# Antibody Fv mutants against the co-chaperonin GroES

Target, bacterial GroES: MKVRPLGSRLLIKPITEEKRTEGGIVLPDTAKEKPMKAEVIAVGNIEDSDIEINVGDKVIFSKYSGTEIKIEDEDYIIIDLDDILAKIED

Starting Fv, with chains prefixed H: and L: and each numbered sequentially (target residues have no prefix): VH: QVQLVESGPALVKPTQTLTLTCSFSGFSLSDDVPRDSWIRQPPGKALEWLALIKENGRKFYSSSLKTRLTISKDTSKSQVVLTMTNMDPVDTATYYCARLYRSEDEGGRLGQLWGRGTLVTVSS VL: QPVLTQPPSASGTPGQRVTISCSGSSSNFKDSRVSWYQQVPGTAPKLLIYGSDKRASGVPDRFSGSKSATSASLAISGLQSEDEADYYCAALILGPDSSRVFGGGTKLTVL

Predicted complex (target, then binder):
Amino acid sequence: MKVRPLGSRLLIKPITEEKRTEGGIVLPDTAKEKPMKAEVIAVGNIEDSDIEINVGDKVIFSKYSGTEIKIEDEDYIIIDLDDILAKIED
Amino acid sequence: QVQLVESGPALVKPTQTLTLTCSFSGFSLSDDVPRDSWIRQPPGKALEWLALIKENGRKFYSSSLKTRLTISKDTSKSQVVLTMTNMDPVDTATYYCARLYRSEDEGGRLGQLWGRGTLVTVSS
Amino acid sequence: QPVLTQPPSASGTPGQRVTISCSGSSSNFKDSRVSWYQQVPGTAPKLLIYGSDKRASGVPDRFSGSKSATSASLAISGLQSEDEADYYCAALILGPDSSRVFGGGTKLTVL
């Protein structure tokens, strides 16, 4: 199944990092903050956007933004480009 | 012919609220309008972005002025309105509205129309 | 405070090619697309370039734009006397408080 975002939206896949206490205890999923990092999986109509975003880019997005969806048992987010805060460079 | 006209007071006193209206005429319903914006320019100085409203109704404001600004759009009147509170003499500027549009005839190439601007003087 | 920096002035003679630079001080400028505006004194600005390198509707092809990670450039080939104007770059700079900013402007004189 392929999902193509409409309008100035992106399909992103959150990059989930386990959060540890100083004692090395892994927090349960219900205690984790939502991921703020993601990979861009697909782009909508963003040719006119003020920000350069491409498939494969790693991004930081606004907390609690977008609509969560499941595709083939994997979690994704459809999010407006305006909720992207930064691109991550390596 | 497509036109944008800013209207509002030419003179306001410090602490008053400024309300500016941008009226659009001649736009076709077939034109795609990604956003409408307000920009100002103090005499002899650079342009400063104030606010924009997107076709989906999302609003964005200058970070330094956001507590003082409100933008709204009334499509039935073909108007975009800017309200700016607590005016100060440093806010004296020419205020412009602008419309970014996408032309389907040119493969989605963007164009932008600007009003002539309206000078607002803030003086005690 | 992220600032787009432009030279305050530039000049050329008719028929020449002139470039106007726009430098971004923020590391996030690398992710911005730049727009360029022309303002003839006493008139409203006019959009020339969007998306860093795309000409807006009605803009002659002698105007062009380019961008690197730290700067953008507007080029005007075949310079004409009517090109005498102020030129502004603009960009959205991502951050915790993303900001839309204009450069300080460049006054182009055609000699």

All structures and binding outcomes here are model predictions, not experimental measurements.

## 1. L:32 and L:94

The first mutant changes S to R at position L:32 and L to F at position L:94. L:S32 grazes D50 and I51, while L:L94 packs against I51 and L85. The pair is predicted to weaken binding, so the starting design remains the parent sequence. No reliable pose emerges, and either larger side chain may crowd the region around I51.

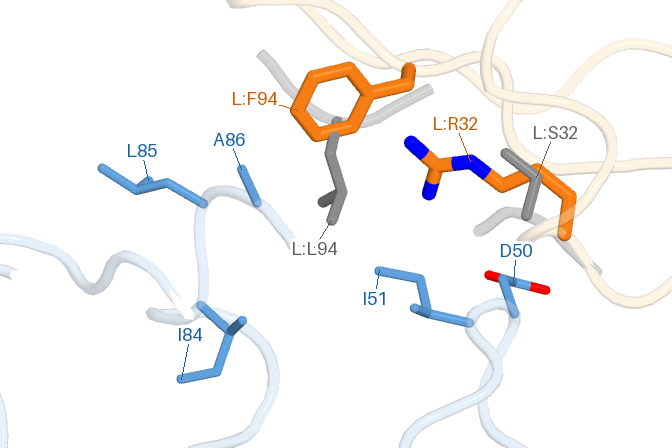
Mutations at L:94 and L:32 near D50, I51 and L85, with old side chains gray, new ones orange and target residues blue. In every panel, a dashed line is a polar contact in that particular model; the text follows the consensus of the predictions, so the two can differ.

## 2. H:60 and L:31

F to K at position H:60 accompanies D to W at position L:31. H:F60 rests on D82, and L:D31 forms a salt bridge with K87 but lies near the like-charged E89. Computed binding is essentially unchanged, and neither mutation is kept. H:K60 still touches D82. L:W31 packs against K87 and E89, perhaps offsetting the lost bridge by removing the repulsion.

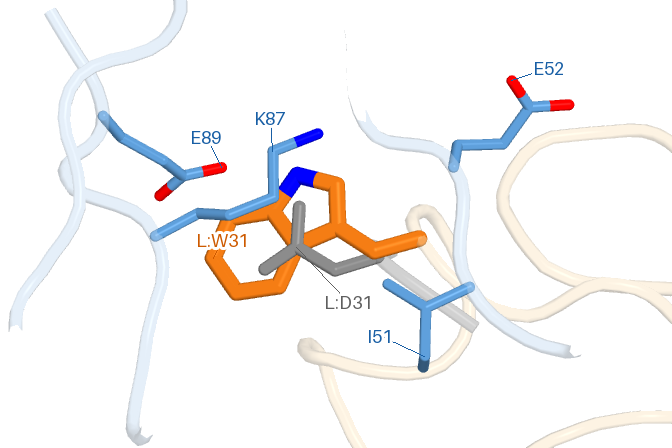
D to W at position L:31, with E52, K87 and E89.

## 3. L:31 and L:33

Here D to V at position L:31 joins R to I at position L:33. L:D31 pairs with K87, while L:R33 hydrogen-bonds to the backbone of I46, E47, S49 and D50 and bridges to E52. The mutant is far inferior by the score and is dropped. Its pose is uncertain, but neither aliphatic side chain can supply hydrogen bonds or charge.

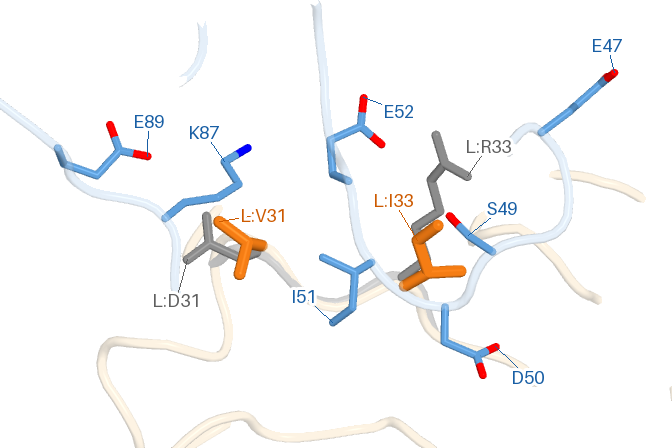
Mutations at L:33 and L:31, overlaid on the earlier pose, with E47, D50, E52 and K87.

## 4. L:33 and L:54

R to F at position L:33 replaces the arginine that grips the I46–E52 loop, and K to T at position L:54 replaces a lysine that brushes E47. Computed binding falls sharply, and the parent sequence stands. The model finds no dependable pose. Removing two positive charges beside an acidic loop is a plausible cause.

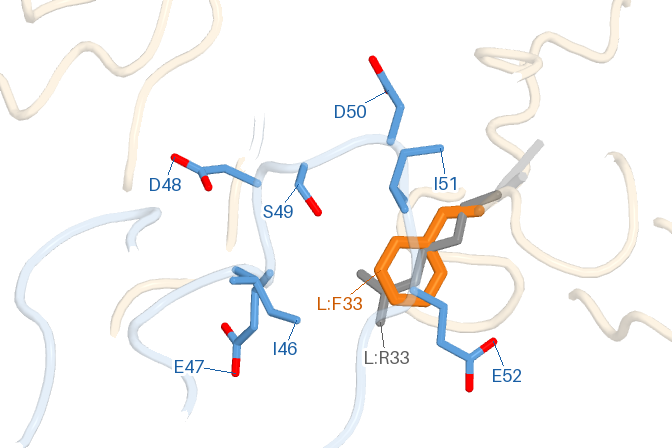
R to F at position L:33, beside target residues I46 to E52.

## 5. L:31 and L:94

This mutant combines D to V at position L:31, the partner of K87, with L to H at position L:94, which lies against I51 and L85. It comes out behind in the prediction and is discarded. Again the pose is unresolved, though histidine may suit this hydrophobic patch less well than leucine.

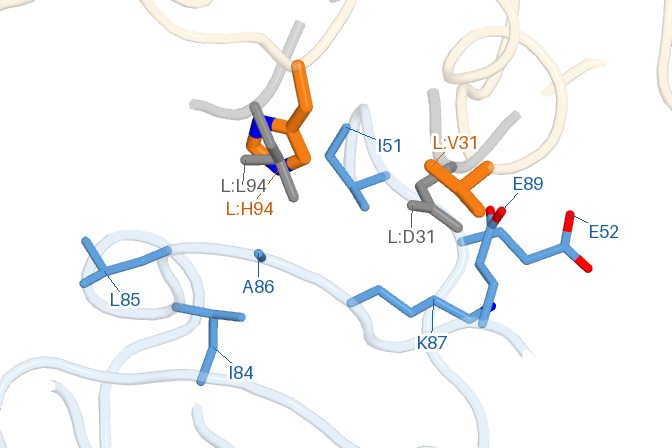
Mutations at L:31 and L:94, with I51, L85 and K87.

## 6. H:34 and H:111

The mutations are P to L at position H:34 and G to K at position H:111, where neither original residue has a stable target contact. They are predicted to be advantageous and enter the parent sequence. H:L34 packs against D48, while H:K111 makes no lasting contact. The new packing or the added charge near an acidic surface could be responsible.

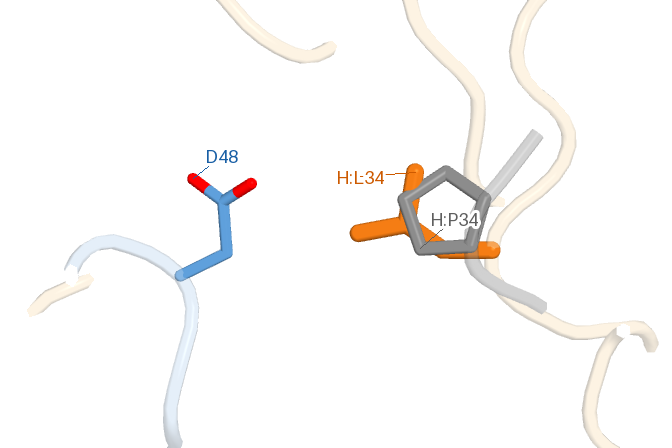
P to L at position H:34, with D48.

## 7. L:95 and L:100

G to L at position L:95 is paired with R to S at position L:100. The glycine skims L85, and the arginine bridges to D50. This combination is predicted to be severely damaging and is rejected. L:L95 reaches A86, but L:S100 loses steady contact and L:R33 leaves I51. The extra packing apparently cannot offset these losses.

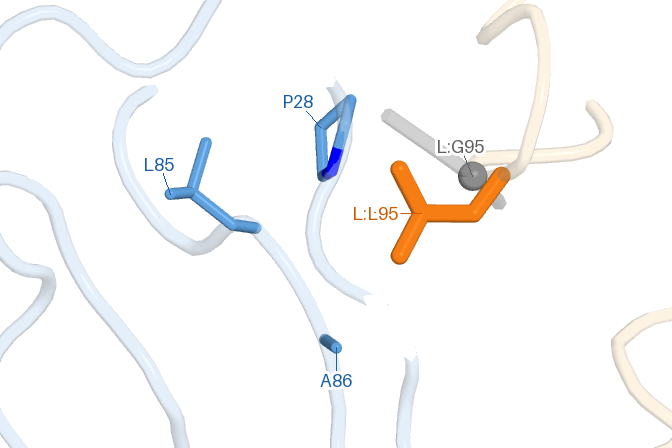
G to L at position L:95 near L85 and A86, with the old binder overlaid on the new pose.

## 8. L:27 and L:33

S to V at position L:27, which has no steady contact, comes with R to N at position L:33, the arginine spanning the acidic loop. Computed binding goes down steeply, so neither is retained. L:N33 holds S49 and D50 but loses I46, E47, I51 and E52. Asparagine is probably too short, and it lacks the charge.

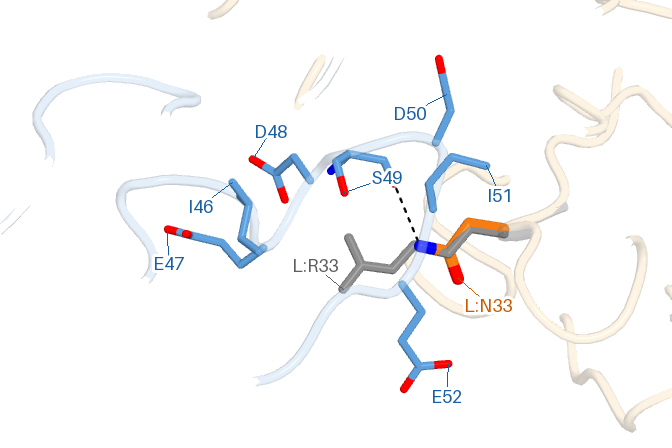
R to N at position L:33, beside target residues I46 to E52.

## 9. H:35, H:110 and L:92

This mutant carries R to K at position H:35, L to K at position H:110 and L to R at position L:92. H:R35 bridges to D50, H:L110 touches D48, and L:L92 packs against D50 and I51. The set is predicted to strengthen binding and becomes the parent sequence.

L:R92 retains the packing, bridges to D50 and D82, and hydrogen-bonds to the backbone of L81, D82 and I84. H:K110 binds D48 through both charge and a backbone hydrogen bond. H:K35 switches to D82, while H:L34 leaves D48. Replacing two leucines with cations among aspartates likely helps, although no mutation is isolated.

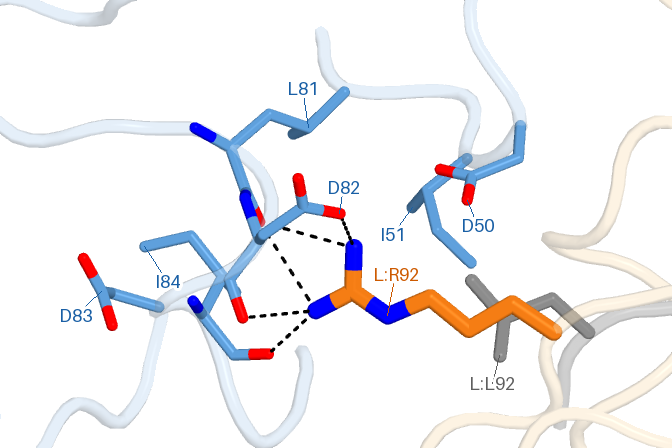
L to R at position L:92, with D50, I51, L81, D82 and I84.

## 10. H:54, H:60 and L:100

K to R at position H:54, F to W at position H:60 and R to D at position L:100 alter three residues that now contact D82. H:K54 also bridges to D80. The mutant falls far behind in the prediction and is set aside. H:R54 keeps only D82, H:W60 loses contact, and L:D100 sits near D50, where repulsion is likely.

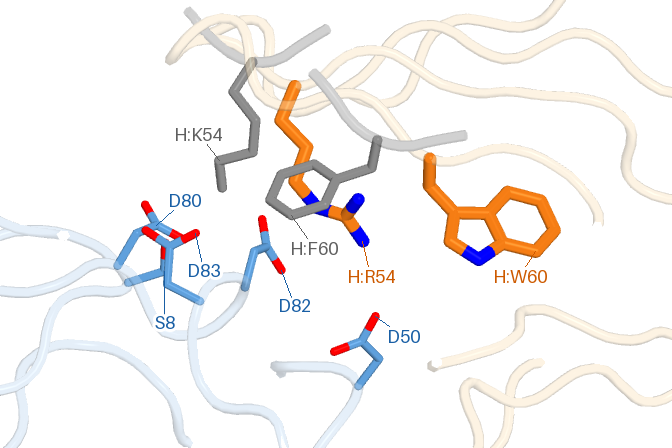
Mutations at H:54 and H:60, with D80, D82 and D83.

## 11. H:33 and H:55

V to T at position H:33 and E to D at position H:55 replace residues without stable target contacts. The mutant is superior by the score, and both mutations join the parent sequence. H:T33 only grazes S8 and H:D55 has no steady partner, so these contacts do not explain the gain.

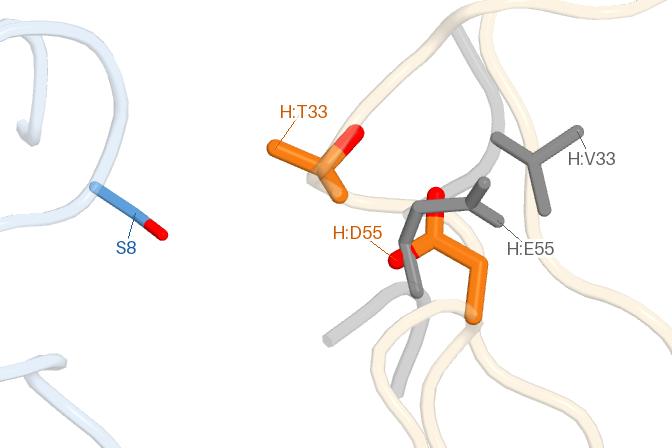
Mutations at H:55 and H:33, with S8.

## 12. H:54, L:30 and L:33

The changes are K to Y at position H:54, K to N at position L:30 and R to K at position L:33. These residues respectively engage D80 and D82, E89, and the acidic loop. Computed binding drops markedly, and the parent sequence is retained. H:Y54 hydrogen-bonds to D82, but the bridges from both former lysines vanish. L:K33 bridges to E52 yet misses the I46 and E47 backbone, suggesting that charge cannot replace arginine's multiple donors.

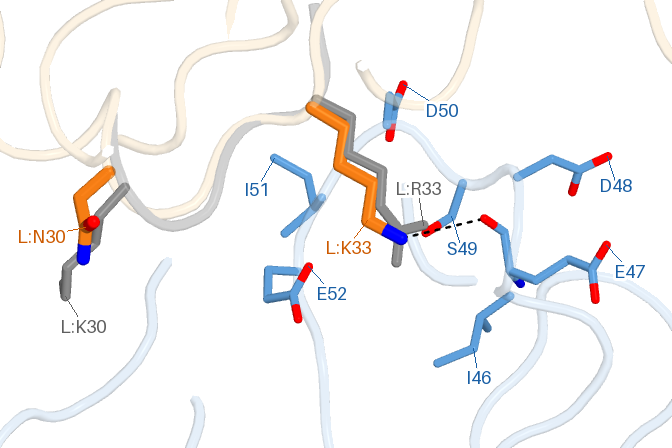
Mutations at L:33 and L:30, with target residues I46 to E52.

## 13. L:31 and L:33

D to E at position L:31, opposite K87, accompanies R to N at position L:33, on the acidic loop. The pair is predicted to weaken binding greatly and is not adopted. L:E31 reproduces the aspartate's contacts, whereas L:N33 again misses I46 and E47, making it the likelier cause.

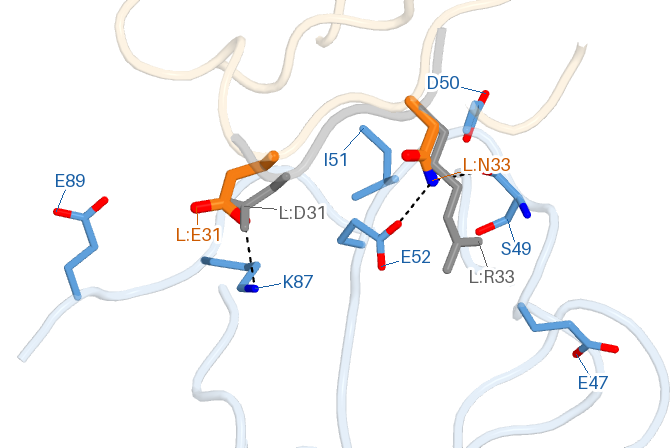
Mutations at L:33 and L:31, with E47, D50, E52 and K87.

## 14. H:32, H:110 and L:92

This mutant has D to E at position H:32, K to L at position H:110 and R to V at position L:92. The original residues bridge to R9, to D48, and to D50 and D82, respectively. It is much inferior by the score and is dropped. H:E32 loses R9, while H:L110 and L:V92 offer only packing, which probably cannot substitute for ion pairs here.

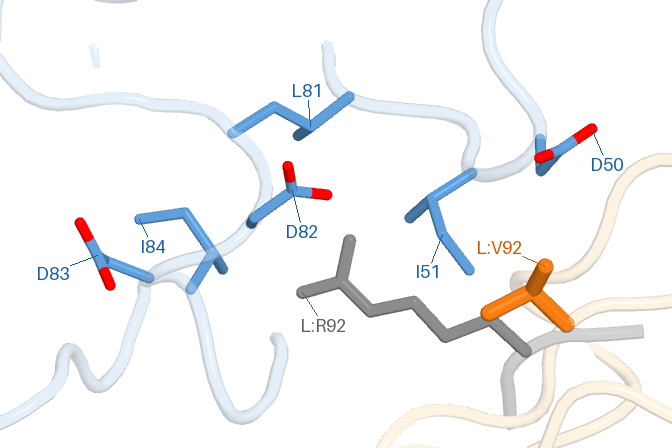
R to V at position L:92, with D50, I51 and D82.

## 15. H:110, L:50 and L:92

K to D at position H:110 and Y to F at position L:50 alter two contacts with D48, while R to K at position L:92 alters the link between D50 and D82. The prediction puts this mutant far behind, leaving the parent sequence unchanged. L:F50 preserves its packing, but H:D110 likely repels D48, which also loses H:R102. L:K92 bridges only to D82 and forms none of arginine's backbone hydrogen bonds.

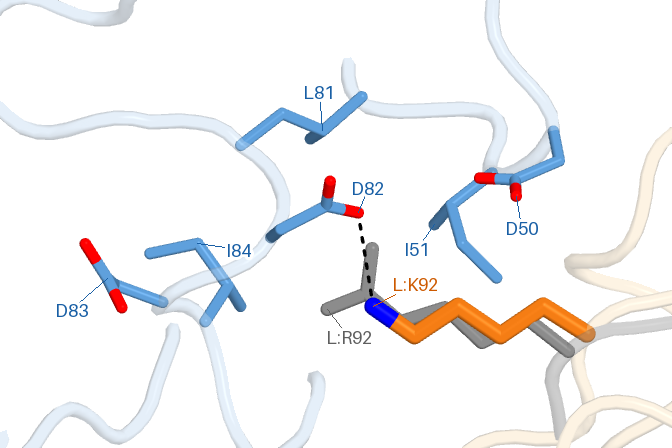
R to K at position L:92, with D50, L81, D82 and I84.

## 16. H:58 and H:110

R to K at position H:58 and K to L at position H:110 replace the salt-bridge partners of D83 and D48. Computed binding goes down, and neither is kept. H:K58 maintains its bridge and touches D80. H:L110 merely packs against D48, so its lost polar contacts are the more probable explanation.

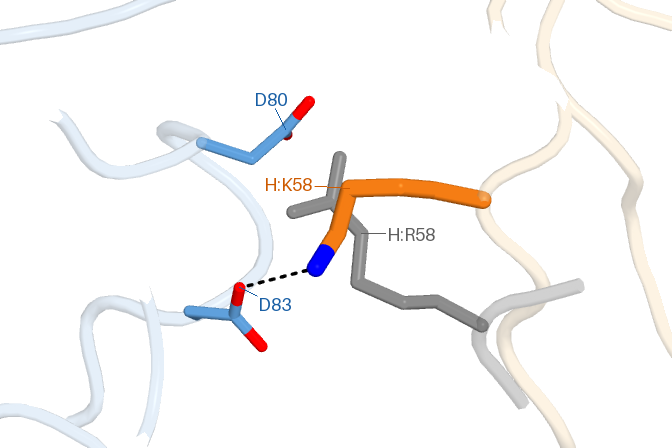
R to K at position H:58, with D80 and D83.

## 17. L:51 and L:98

G to L at position L:51 comes with S to A at position L:98. The glycine lightly contacts D48 and S49, and the serine brushes L85. The pair is predicted to be highly damaging and is rejected. L:A98 still brushes L85, while L:L51 packs against E47 and may displace L:R33, which loses its own packing there.

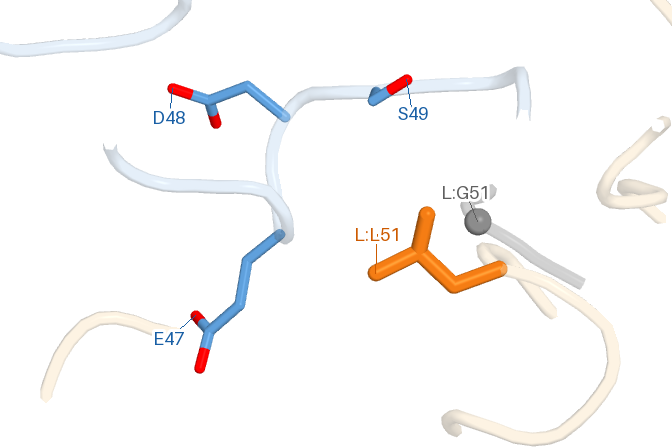
G to L at position L:51, with E47, D48 and S49.

## Final design and target preferences

The best design combines mutants 6, 9 and 11. It is far superior to the start by the score, with a moderately confident predicted interface.

Final sequence: VH: QVQLVESGPALVKPTQTLTLTCSFSGFSLSDDTLKDSWIRQPPGKALEWLALIKDNGRKFYSSSLKTRLTISKDTSKSQVVLTMTNMDPVDTATYYCARLYRSEDEGGRKKQLWGRGTLVTVSS VL: QPVLTQPPSASGTPGQRVTISCSGSSSNFKDSRVSWYQQVPGTAPKLLIYGSDKRASGVPDRFSGSKSATSASLAISGLQSEDEADYYCAARILGPDSSRVFGGGTKLTVL

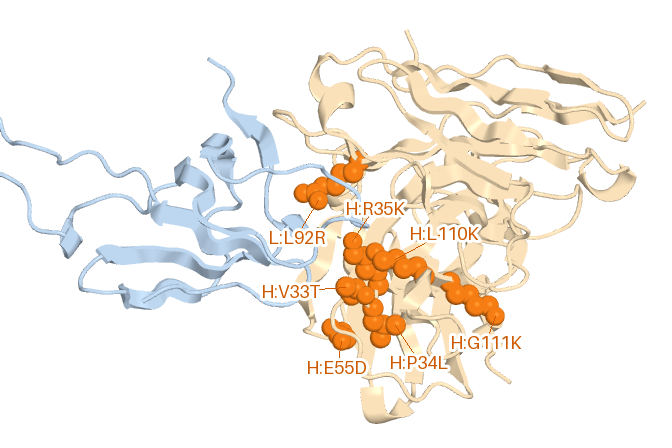
The final complex, with the target pale blue, the binder pale orange and mutated side chains as orange spheres.

The predictions favor positive side chains facing two acidic regions, I46–E52 and D80–D83. Arginine is preferred at L:33 and L:92, probably because it donates several hydrogen bonds to the target backbone. H:K110 and H:R102 pair with D48, while H:K35, H:K54, H:R58 and L:R100 cover D80, D82 and D83. At the edges, L:K30 meets E89, and H:D32 and L:D31 meet the basic R9 and K87. Leucine at L:94 suits the hydrophobic I51 and L85.

Because every mutant carries several mutations, these individual preferences are inferences. The predictions argue against replacing L:R33 or L:R92, even with lysine, against neutral or acidic residues at H:110 and L:100, and against added bulk at L:51.